# Designing a minibinder against a YdhG-like protein

The target is a YdhG-like domain-containing protein from Actinomycetes, possibly just one domain of it.

Target sequence: MRKQPVPVEVENYFDDLLPAARAVLYPVIDAVRDAMPPGYELGMHFGMPGWVIPLTRYPKTYNGQPLAYVSLAAQKNYHSLYLMGLYSNPARDAAFRAEWAATGRALNMGKSCLRFRSLADVDLDIIARTVAGTSVHDYLGEYERIKHPS

Starting binder: EAITLEELASMPAEELRRRYGRELANNPSVREWVEEALSLRDEGEDVPGDFYHAAQFLGVPLRRAQ

Folding the sequences together gives this model.
């Protein structure tokens, strides 16, 4: 089975958005979902739709919750896309920023997330390649190195 | 001790720094992350996602609300 149905709780999140936010966030979540490597599972986590590594695969998380890989949040003044594979790997973060700069688009990225207001603010191809670029195996290794630096 | 995300995201800044000072000192990048979230919160933004993701690198056990 190549693609799982979207969980009803994730559908409900999108159904509750204002139409303008839904029009921006549907193409983003579709691009992320289509690019997502195997082993990450979509669900609702602490009020956000997101892909995690289930505790059945990796129970040893610091916060006792499934390890988050990509999360999306609708917010009042902008939306946020959390790309944890960039935080976990500085070379990947640098490559992402270089690709984005080459498009001529401004990058509004804080320490933890990409912020955007409309589809014109984002390059979905770069986002998709970034999401596709970190396997569960690699992300777990990077997380373990952050937990145990040295 | 596990806390809810609401408790973490609404914690007064000085209490947060005091309570998790060792974890923040050991993870300077995550400390910058938390300081950004606190700054956005002071500006009136609702940023529980920033706190949620920071928690997975700070060793802050999270629980769901009752």
């Amino acid at each position: 089975m190549r693609k799982q149905p979207v969980p009803v709780e994730v559908e409900n999140y999108f159904d509750d958005l204002l139409p303008a936010a839904r029009a921006v966030l549907y193409p983003v979540i579709d691009a992320v979902r289509d690019a997502m490597p195997p082993g990450y599972e979509l669900g609702m986590h602490f009020g956000m739709p997101g892909w995690v590594i289930p505790l059945t695969r990796y129970p040893k998380t610091y916060n006792g919750q499934p390890l988050a890989y990509v999360s999306l949040a609708a917010q009042k003044n902008y939306h946020s896309l959390y790309l944890m594979g960039l935080y976990s790997n500085p070379a990947r973060d640098a490559a992402f920023r270089a690709e984005w700069a080459a498009t001529g688009r401004a990058l509004n990225m804080g320490k933890s997330c990409l912020r955007f207001r409309s589809l014109a603010d984002v390059d979905l191809d770069i986002i998709a390649r970034t999401v596709a670029g970190t396997s569960v195996h690699d992300y777990l290794g990077e997380y373990e190195r952050i937990k145990h630096p040295s | 001790e596990a806390i809810t995300l609401e408790e973490l995201a609404s914690m007064p800044a000085e209490e947060l720094r005091r309570r998790y000072g060792r974890e923040l000192a050991n993870n300077p990048s995550v400390r910058e992350w938390v300081e950004e979230a606190l700054s956005l919160r002071d500006e009136g933004e609702d940023v529980p996602g920033d706190f949620y993701h920071a928690a997975q690198f700070l060793g802050v056990p999270l629980r769901r609300a009752q």

All structures and effects on binding here are computed, not measured.

## Variant 1

Problem: What do Gln56Leu, in the binder's fourth helix, and Leu62Ile, in the following loop, do?

Solution: Predicted affinity is lower. Gln56 hydrogen-bonds to the target's Tyr139 and Ala68 backbone; leucine stays against Leu67 and Ala68 but has no amide to make those bonds. Ile62 still meets the target's Phe46 but loses a backbone bond to Asn63, and binder Glu36 loses its salt bridge to target Arg115. The missing polar contacts probably explain the drop.

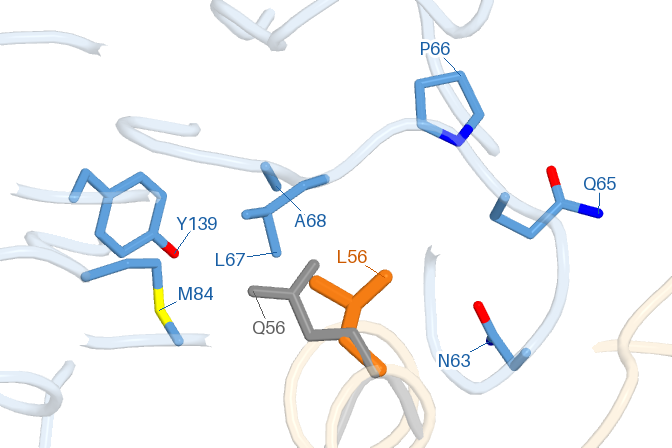
Gln56Leu near target Leu67, Ala68 and Tyr139, with the old side chain gray, the new one orange and target residues blue. In every panel, a dashed line is a polar contact in that particular model; the text counts only contacts that most of the models share.

## Variant 2

Problem: How does the binder respond to the loop changes Gly59Asp and Arg63Leu?

Solution: It ranks lower. Position 59 only grazes the target's Tyr62, and position 63 its Phe46, before and after. Binder Arg64, however, leaves Phe46. Replacing a flexible glycine may disturb the loop, though neither change is isolated.

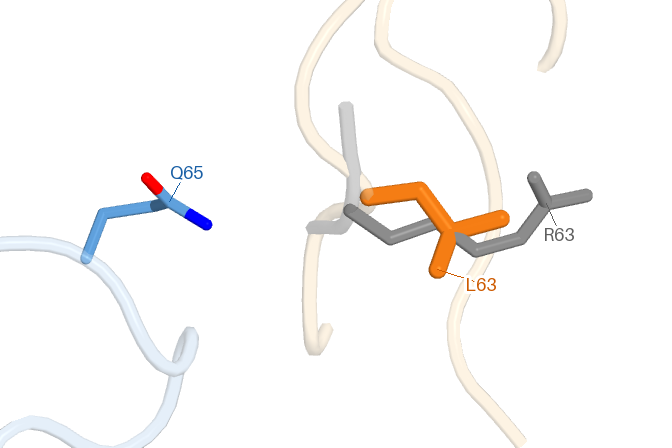
Arg63Leu beside target Gln65.

## Variant 3

Problem: What follows from Asp46Ala and Val60Asp, on either side of the binder's fourth helix?

Solution: The modelled interface deteriorates sharply. Position 46 loses its backbone bond to the target's Gln75, and position 60 its faint contact with Asn63. Binder Leu62 and Arg64 also release target Phe46, suggesting that the effect spreads along the tail.

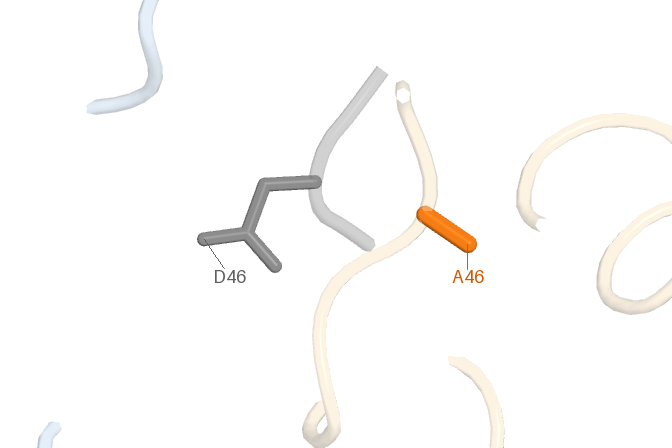
Asp46Ala, with no target residue close enough to be drawn.

## Variant 4

Problem: Is phenylalanine suitable in the binder's first and third helices, as Leu5Phe and Trp33Phe?

Solution: This is a much poorer predicted binder. Phe5 rests on the target's Phe46, as leucine does. Trp33 spans the target's Met84, Tyr87, Lys111 and Ser112, whereas the smaller ring reaches only Tyr87 and Ser112. Either change could be responsible.

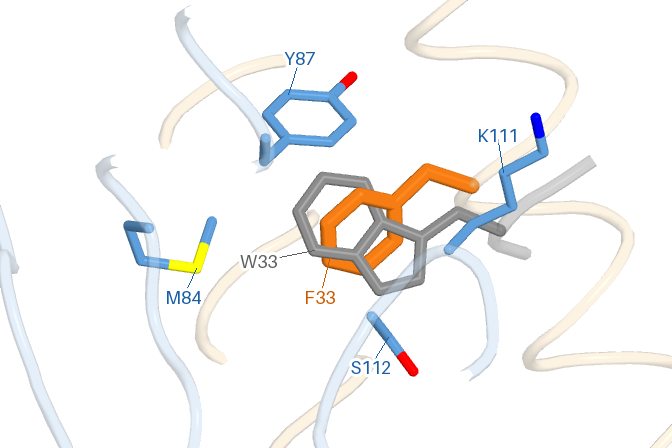
Trp33Phe among target Met84, Tyr87, Lys111 and Ser112.

## Variant 5

Problem: What happens with Asp50Ile in the binder's fourth helix and Arg64Tyr in its tail?

Solution: The ranking is about the same, and the starting design remains the running best. Ile50 gives up aspartate's side-chain bond to the target's Tyr82 and salt bridge to Arg115, but nestles against Tyr82 and Ser112. Tyr64 adds a hydrogen bond to the target's Phe46 backbone, and binder Glu45 gains one to target Tyr78. Gains and losses appear to balance.

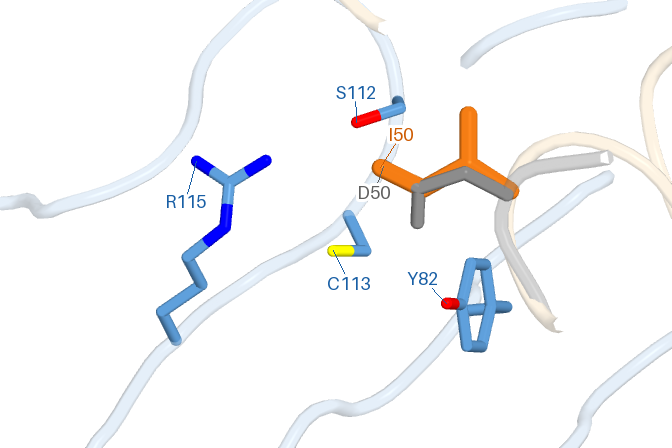
Asp50Ile near target Tyr82, Ser112 and Arg115.

## Variant 6

Problem: How do the helix changes Leu5Arg and Glu36Gln affect the binder?

Solution: Predicted affinity is much lower. Glu36 pairs with the target's Arg115 and hydrogen-bonds to the Lys111 backbone; neutral glutamine does neither, merely brushing Gly110. Arg5 gains a bond to the target's Phe46 backbone, but binder Leu62 and Arg64 leave that residue. Both the lost charge and the loosened tail may contribute.

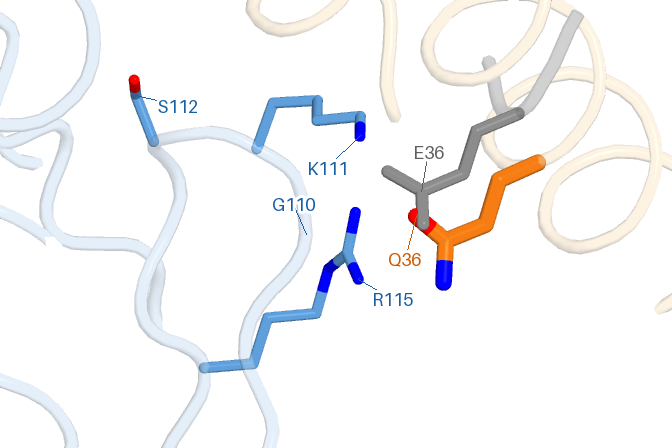
Glu36Gln beside target Gly110, Lys111 and Arg115.

## Variant 7

Problem: What comes of combining Leu5Phe, Glu45Gln in a loop, and Tyr52Phe in the fourth helix?

Solution: The variant ranks far lower, and its placement is too uncertain to interpret. In the running best, Leu5 and Tyr52 flank the target's Phe46, while Glu45 meets its Asn77 and Tyr78. Which change matters is unresolved.

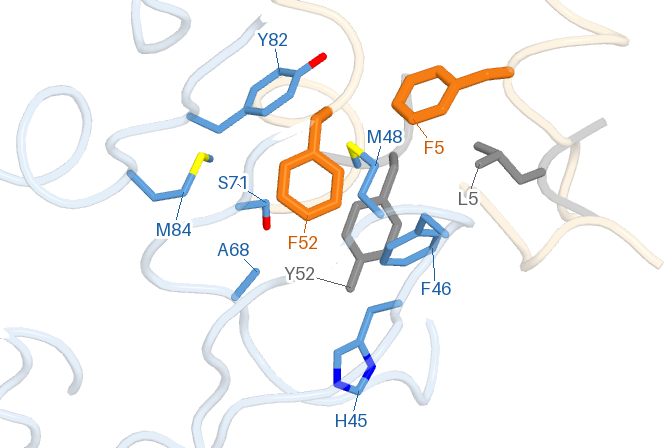
Tyr52Phe and Leu5Phe near target Phe46 and Met48.

## Variant 8

Problem: What do Glu36Trp and Leu40Trp, in the third helix, do together with Gln56Asn?

Solution: The modelled interface deteriorates greatly, and the binder shifts. Trp36 leans on the target's Lys111 but cannot pair with Arg115, and Trp40 finds no lasting partner. The shorter Asn56 bonds to the target's Pro66 and Ala68 backbone but misses Tyr139. Binder Glu45 moves toward target Lys76, while binder Ser29 and Glu32 detach, perhaps because the added bulk displaces their helix.

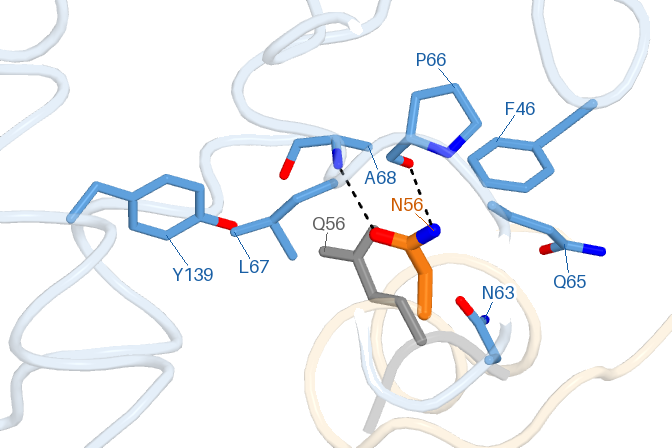
Gln56Asn near target Pro66, Ala68 and Tyr139.

## Variant 9

Problem: How does the binder's fourth helix take Gly49Lys and Gln56Lys?

Solution: The result is a far poorer predicted binder, with no reliable placement. Gly49 lies close to the target's Met48 and Tyr82, where a long side chain may not fit. Lysine at 56 also cannot both donate and accept hydrogen bonds as glutamine does. Either explanation is tentative.

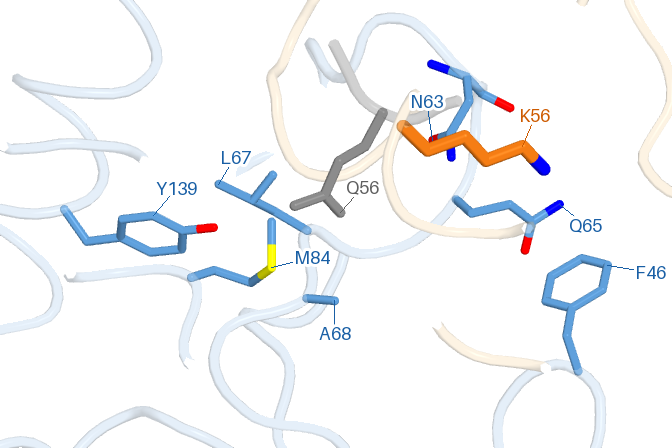
Gln56Lys laid onto the earlier design's pose, near target Leu67, Ala68 and Tyr139.

## Variant 10

Problem: What is the effect of Glu36Phe with the tail changes Val60Ala and Arg64Leu?

Solution: Predicted affinity falls steeply, and the model cannot settle on an arrangement. Phenylalanine removes the charge that pairs with the target's Arg115, a plausible cause. The tail changes, at positions beside the target's Asn63 and Phe46, cannot be judged separately.

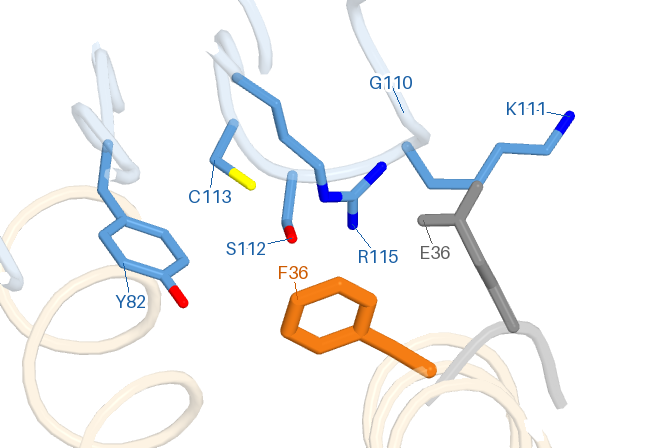
Glu36Phe laid onto the earlier design's pose, near target Lys111 and Arg115.

## Variant 11

Problem: Where do Glu36Asp, Asp50Asn and Leu62Asp leave the binder?

Solution: It ranks much lower. Asp36 keeps the charge but hardly reaches the target's Arg115. Asn50 still bonds to target Tyr82 but forms no salt bridge, so Arg115 loses both acidic partners. Asp62 abandons the target's Phe46, as does binder Arg64. Length at 36 and hydrophobicity at 62 may both matter.

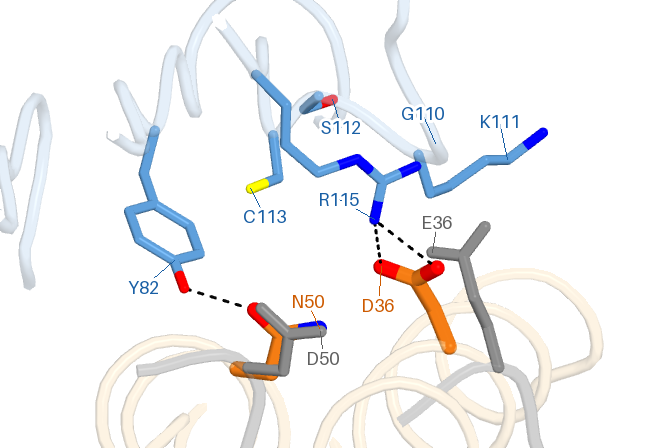
Asp50Asn and Glu36Asp near target Tyr82, Lys111 and Arg115.

## Variant 12

Problem: What if Asp50Ile is paired with Tyr52Val in the same helix?

Solution: This is a poorer predicted binder. Ile50 sits against the target's Tyr82 and Ser112, as in variant 5. Val52 still touches the target's Phe46 and Met48 but offers less surface than an aromatic ring, and binder Arg64 loses Phe46. Since Ile50 is tolerated in variant 5, valine is the likelier cause.

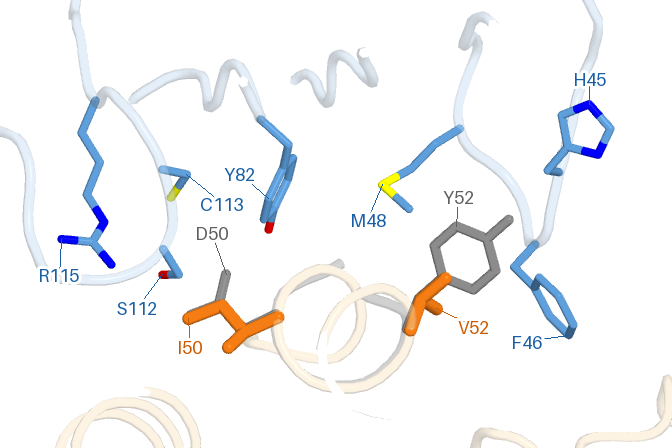
Asp50Ile and Tyr52Val near target Phe46, Met48 and Tyr82.

## Variant 13

Problem: How do Leu5Ala, Gln56Glu and Gly59Leu fare together?

Solution: The modelled interface deteriorates badly. Ala5 still touches the target's Phe46, and Leu59 gains contact with its Tyr62, but Glu56 loses glutamine's hydrogen bonds and only skims its neighbours. Glutamate has nearly the same shape, so the missing hydrogen-bond donor and added charge are reasonable suspects.

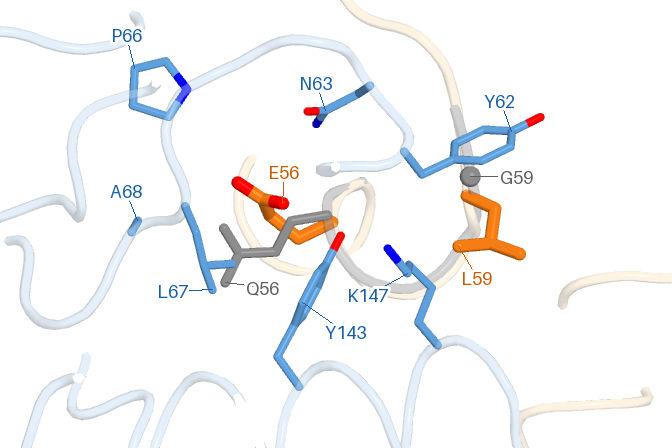
Gln56Glu and Gly59Leu near target Tyr62, Ala68 and Tyr143.

## Variant 14

Problem: What results from Leu24Val in the second helix, with Glu32Asp and Trp33Phe in the third?

Solution: Predicted affinity is far lower, with no trustworthy model of the complex. In the running best, Leu24 has no stable target partner, Glu32 forms a salt bridge with the target's Lys111, and Trp33 lies against that lysine. Shrinking both neighbours might weaken this patch.

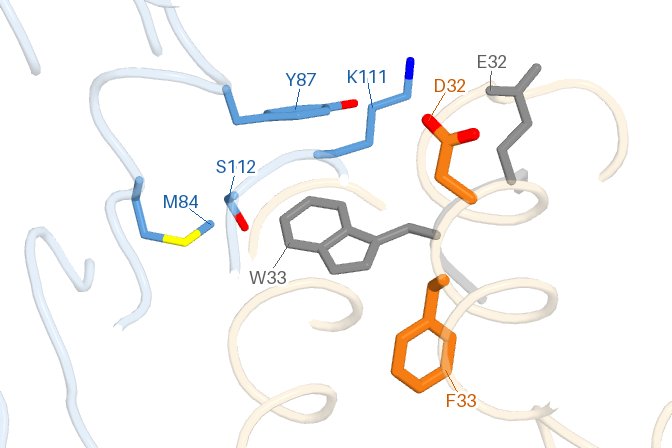
Trp33Phe and Glu32Asp near target Tyr87 and Lys111.

## Variant 15

Problem: What do the helix changes Leu5His and Glu32Met bring?

Solution: The variant ranks far lower, and its position on the target is uncertain. Histidine is more polar than the leucine that meets the target's Phe46, and methionine cannot form the salt bridge to its Lys111. Either could be costly.

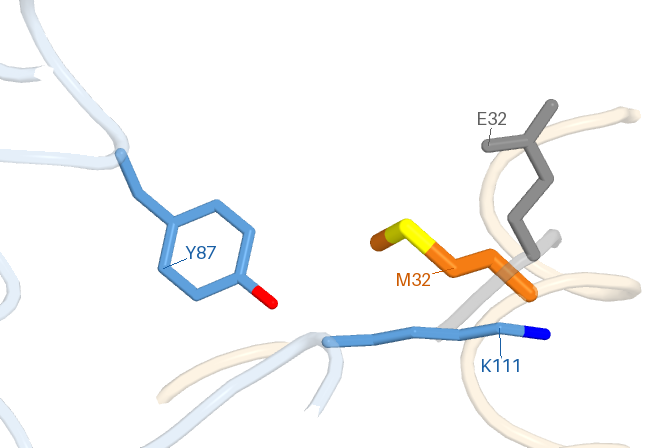
Glu32Met beside target Tyr87 and Lys111.

## Variant 16

Problem: What about Leu5Gln with Leu58Ser, at the end of the fourth helix?

Solution: It is a much poorer predicted binder. Gln5 still meets the target's Phe46, position 58 remains marginal beside its Tyr62, and binder Leu62 loses a backbone bond to target Gln65. These small differences do not explain the drop; the leucines may support the binder's own fold.

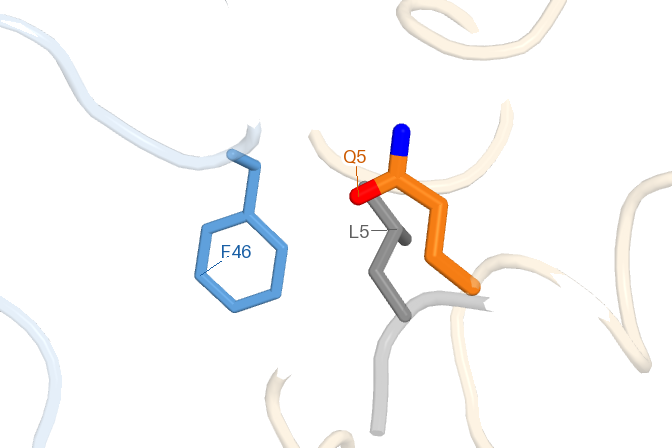
Leu5Gln beside target Phe46.

## Variant 17

Problem: How does the binder fare with Trp33Met, Asp50Ile and Val60Ala?

Solution: Predicted affinity is higher, and all three changes enter the running best. Met33 contacts the target's Tyr87 and Ser112, releasing Met84 and Lys111. Ile50 again trades its salt bridge for contact with target Tyr82 and Ser112, and binder Glu45 gains a bond to target Tyr78. Ala60 remains at the fringe of the target's Asn63.

Met33 has the same partners as Phe33 in variant 4, so contacts alone do not explain the gain. Its flexibility may allow a better fit, but no change here is isolated.

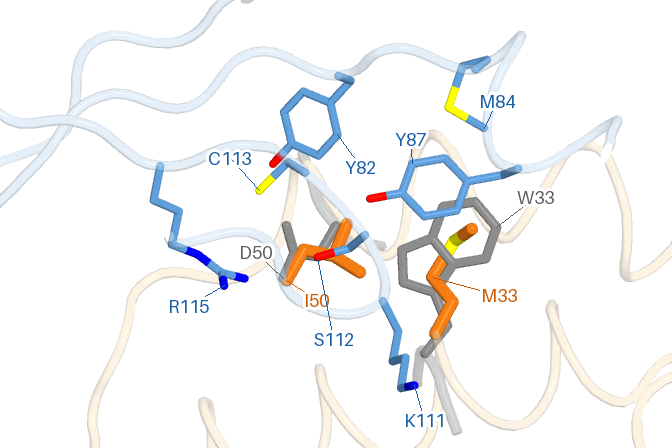
Trp33Met and Asp50Ile near target Tyr82, Tyr87, Ser112 and Arg115.

## Variant 18

Problem: On this new background, what do Glu45Phe in the loop and Pro48Arg in the fourth helix do?

Solution: The modelled interface improves, and both changes are carried forward. Phe45 replaces a hydrogen bond to the target's Tyr78 with ring contact against Tyr78 and Asn77. Position 48 has no persistent target contact either way. Binder Glu23 now engages target Tyr62 and Met33 reaches target Lys111, while binder Glu32, Ile50 and His53 each lose some contact. The aromatic pairing is an attractive explanation, though replacing proline could also reshape the binder.

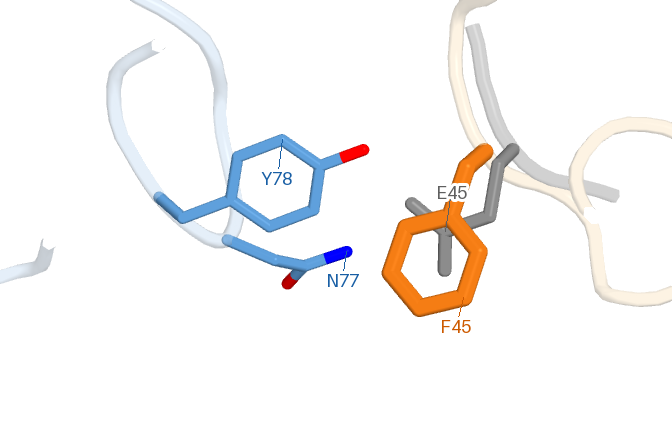
Glu45Phe beside target Asn77 and Tyr78.

## Variant 19

Problem: What do Pro61Leu and Arg63Glu do in the binder's tail?

Solution: The variant ranks lower than the running best. Both positions stay peripheral, 61 near the target's Asn63 and 63 near its Phe46. Binder Glu32 and Leu62 regain contacts, but Glu23 leaves target Tyr62 and Met33 leaves target Lys111. Losing proline's rigidity or reversing the charge may act indirectly.

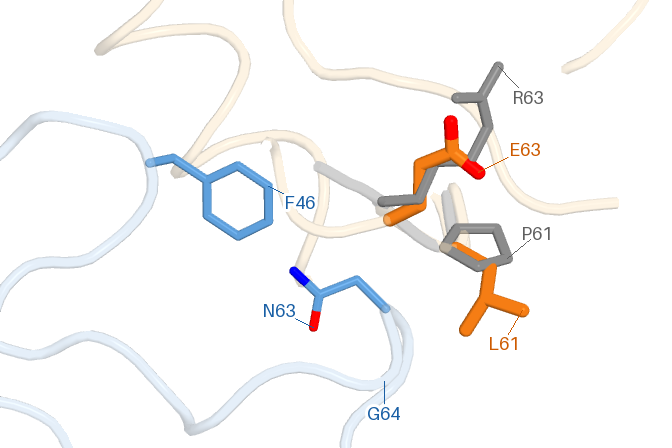
Pro61Leu and Arg63Glu near target Phe46, Asn63 and Gly64.

## What the target wants from a binder

The best design is variant 18, carrying Trp33Met, Glu45Phe, Pro48Arg, Asp50Ile and Val60Ala. It ranks far higher than the start, and its interface is predicted with confidence.

Final binder: EAITLEELASMPAEELRRRYGRELANNPSVREMVEEALSLRDEGFDVRGIFYHAAQFLGAPLRRAQ

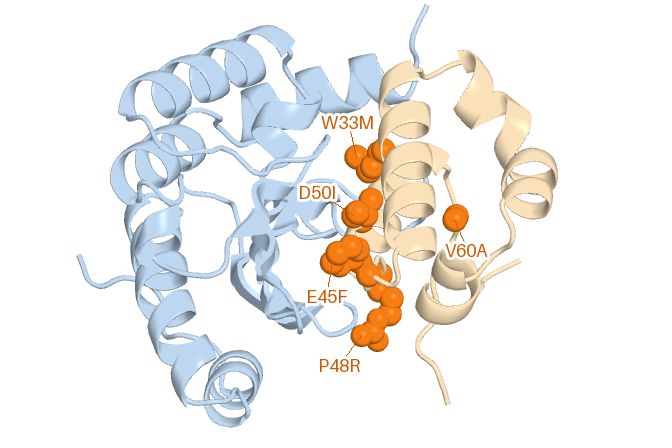
The final complex, with the target pale blue, the binder pale orange and side chains that differ from the start as orange spheres.

The predictions favor hydrophobic cover for the target's aromatic patches. Binder Leu5, Tyr52 and Leu62 surround target Phe46; Met33 and Phe57 meet target Tyr87; and Phe45 lies on target Tyr78. Binder His53 and Phe57 also cover target Met84, though neither is varied here.

Among polar contacts, the predictions favor long acidic side chains at binder positions 32 and 36, facing the target's Lys111 and Arg115. They also favor glutamine at 56, whose amide bonds to the target backbone around Ala68. The acid at 50 appears dispensable.

Changes come in groups, so individual lessons remain inferences. Still, every variant replacing binder Leu5, Glu32, Glu36, Tyr52, Gln56 or Leu62 ranks lower. The predictions argue against shortening or neutralizing those glutamates, disturbing that glutamine, or loosening the binder's hold around the target's Phe46.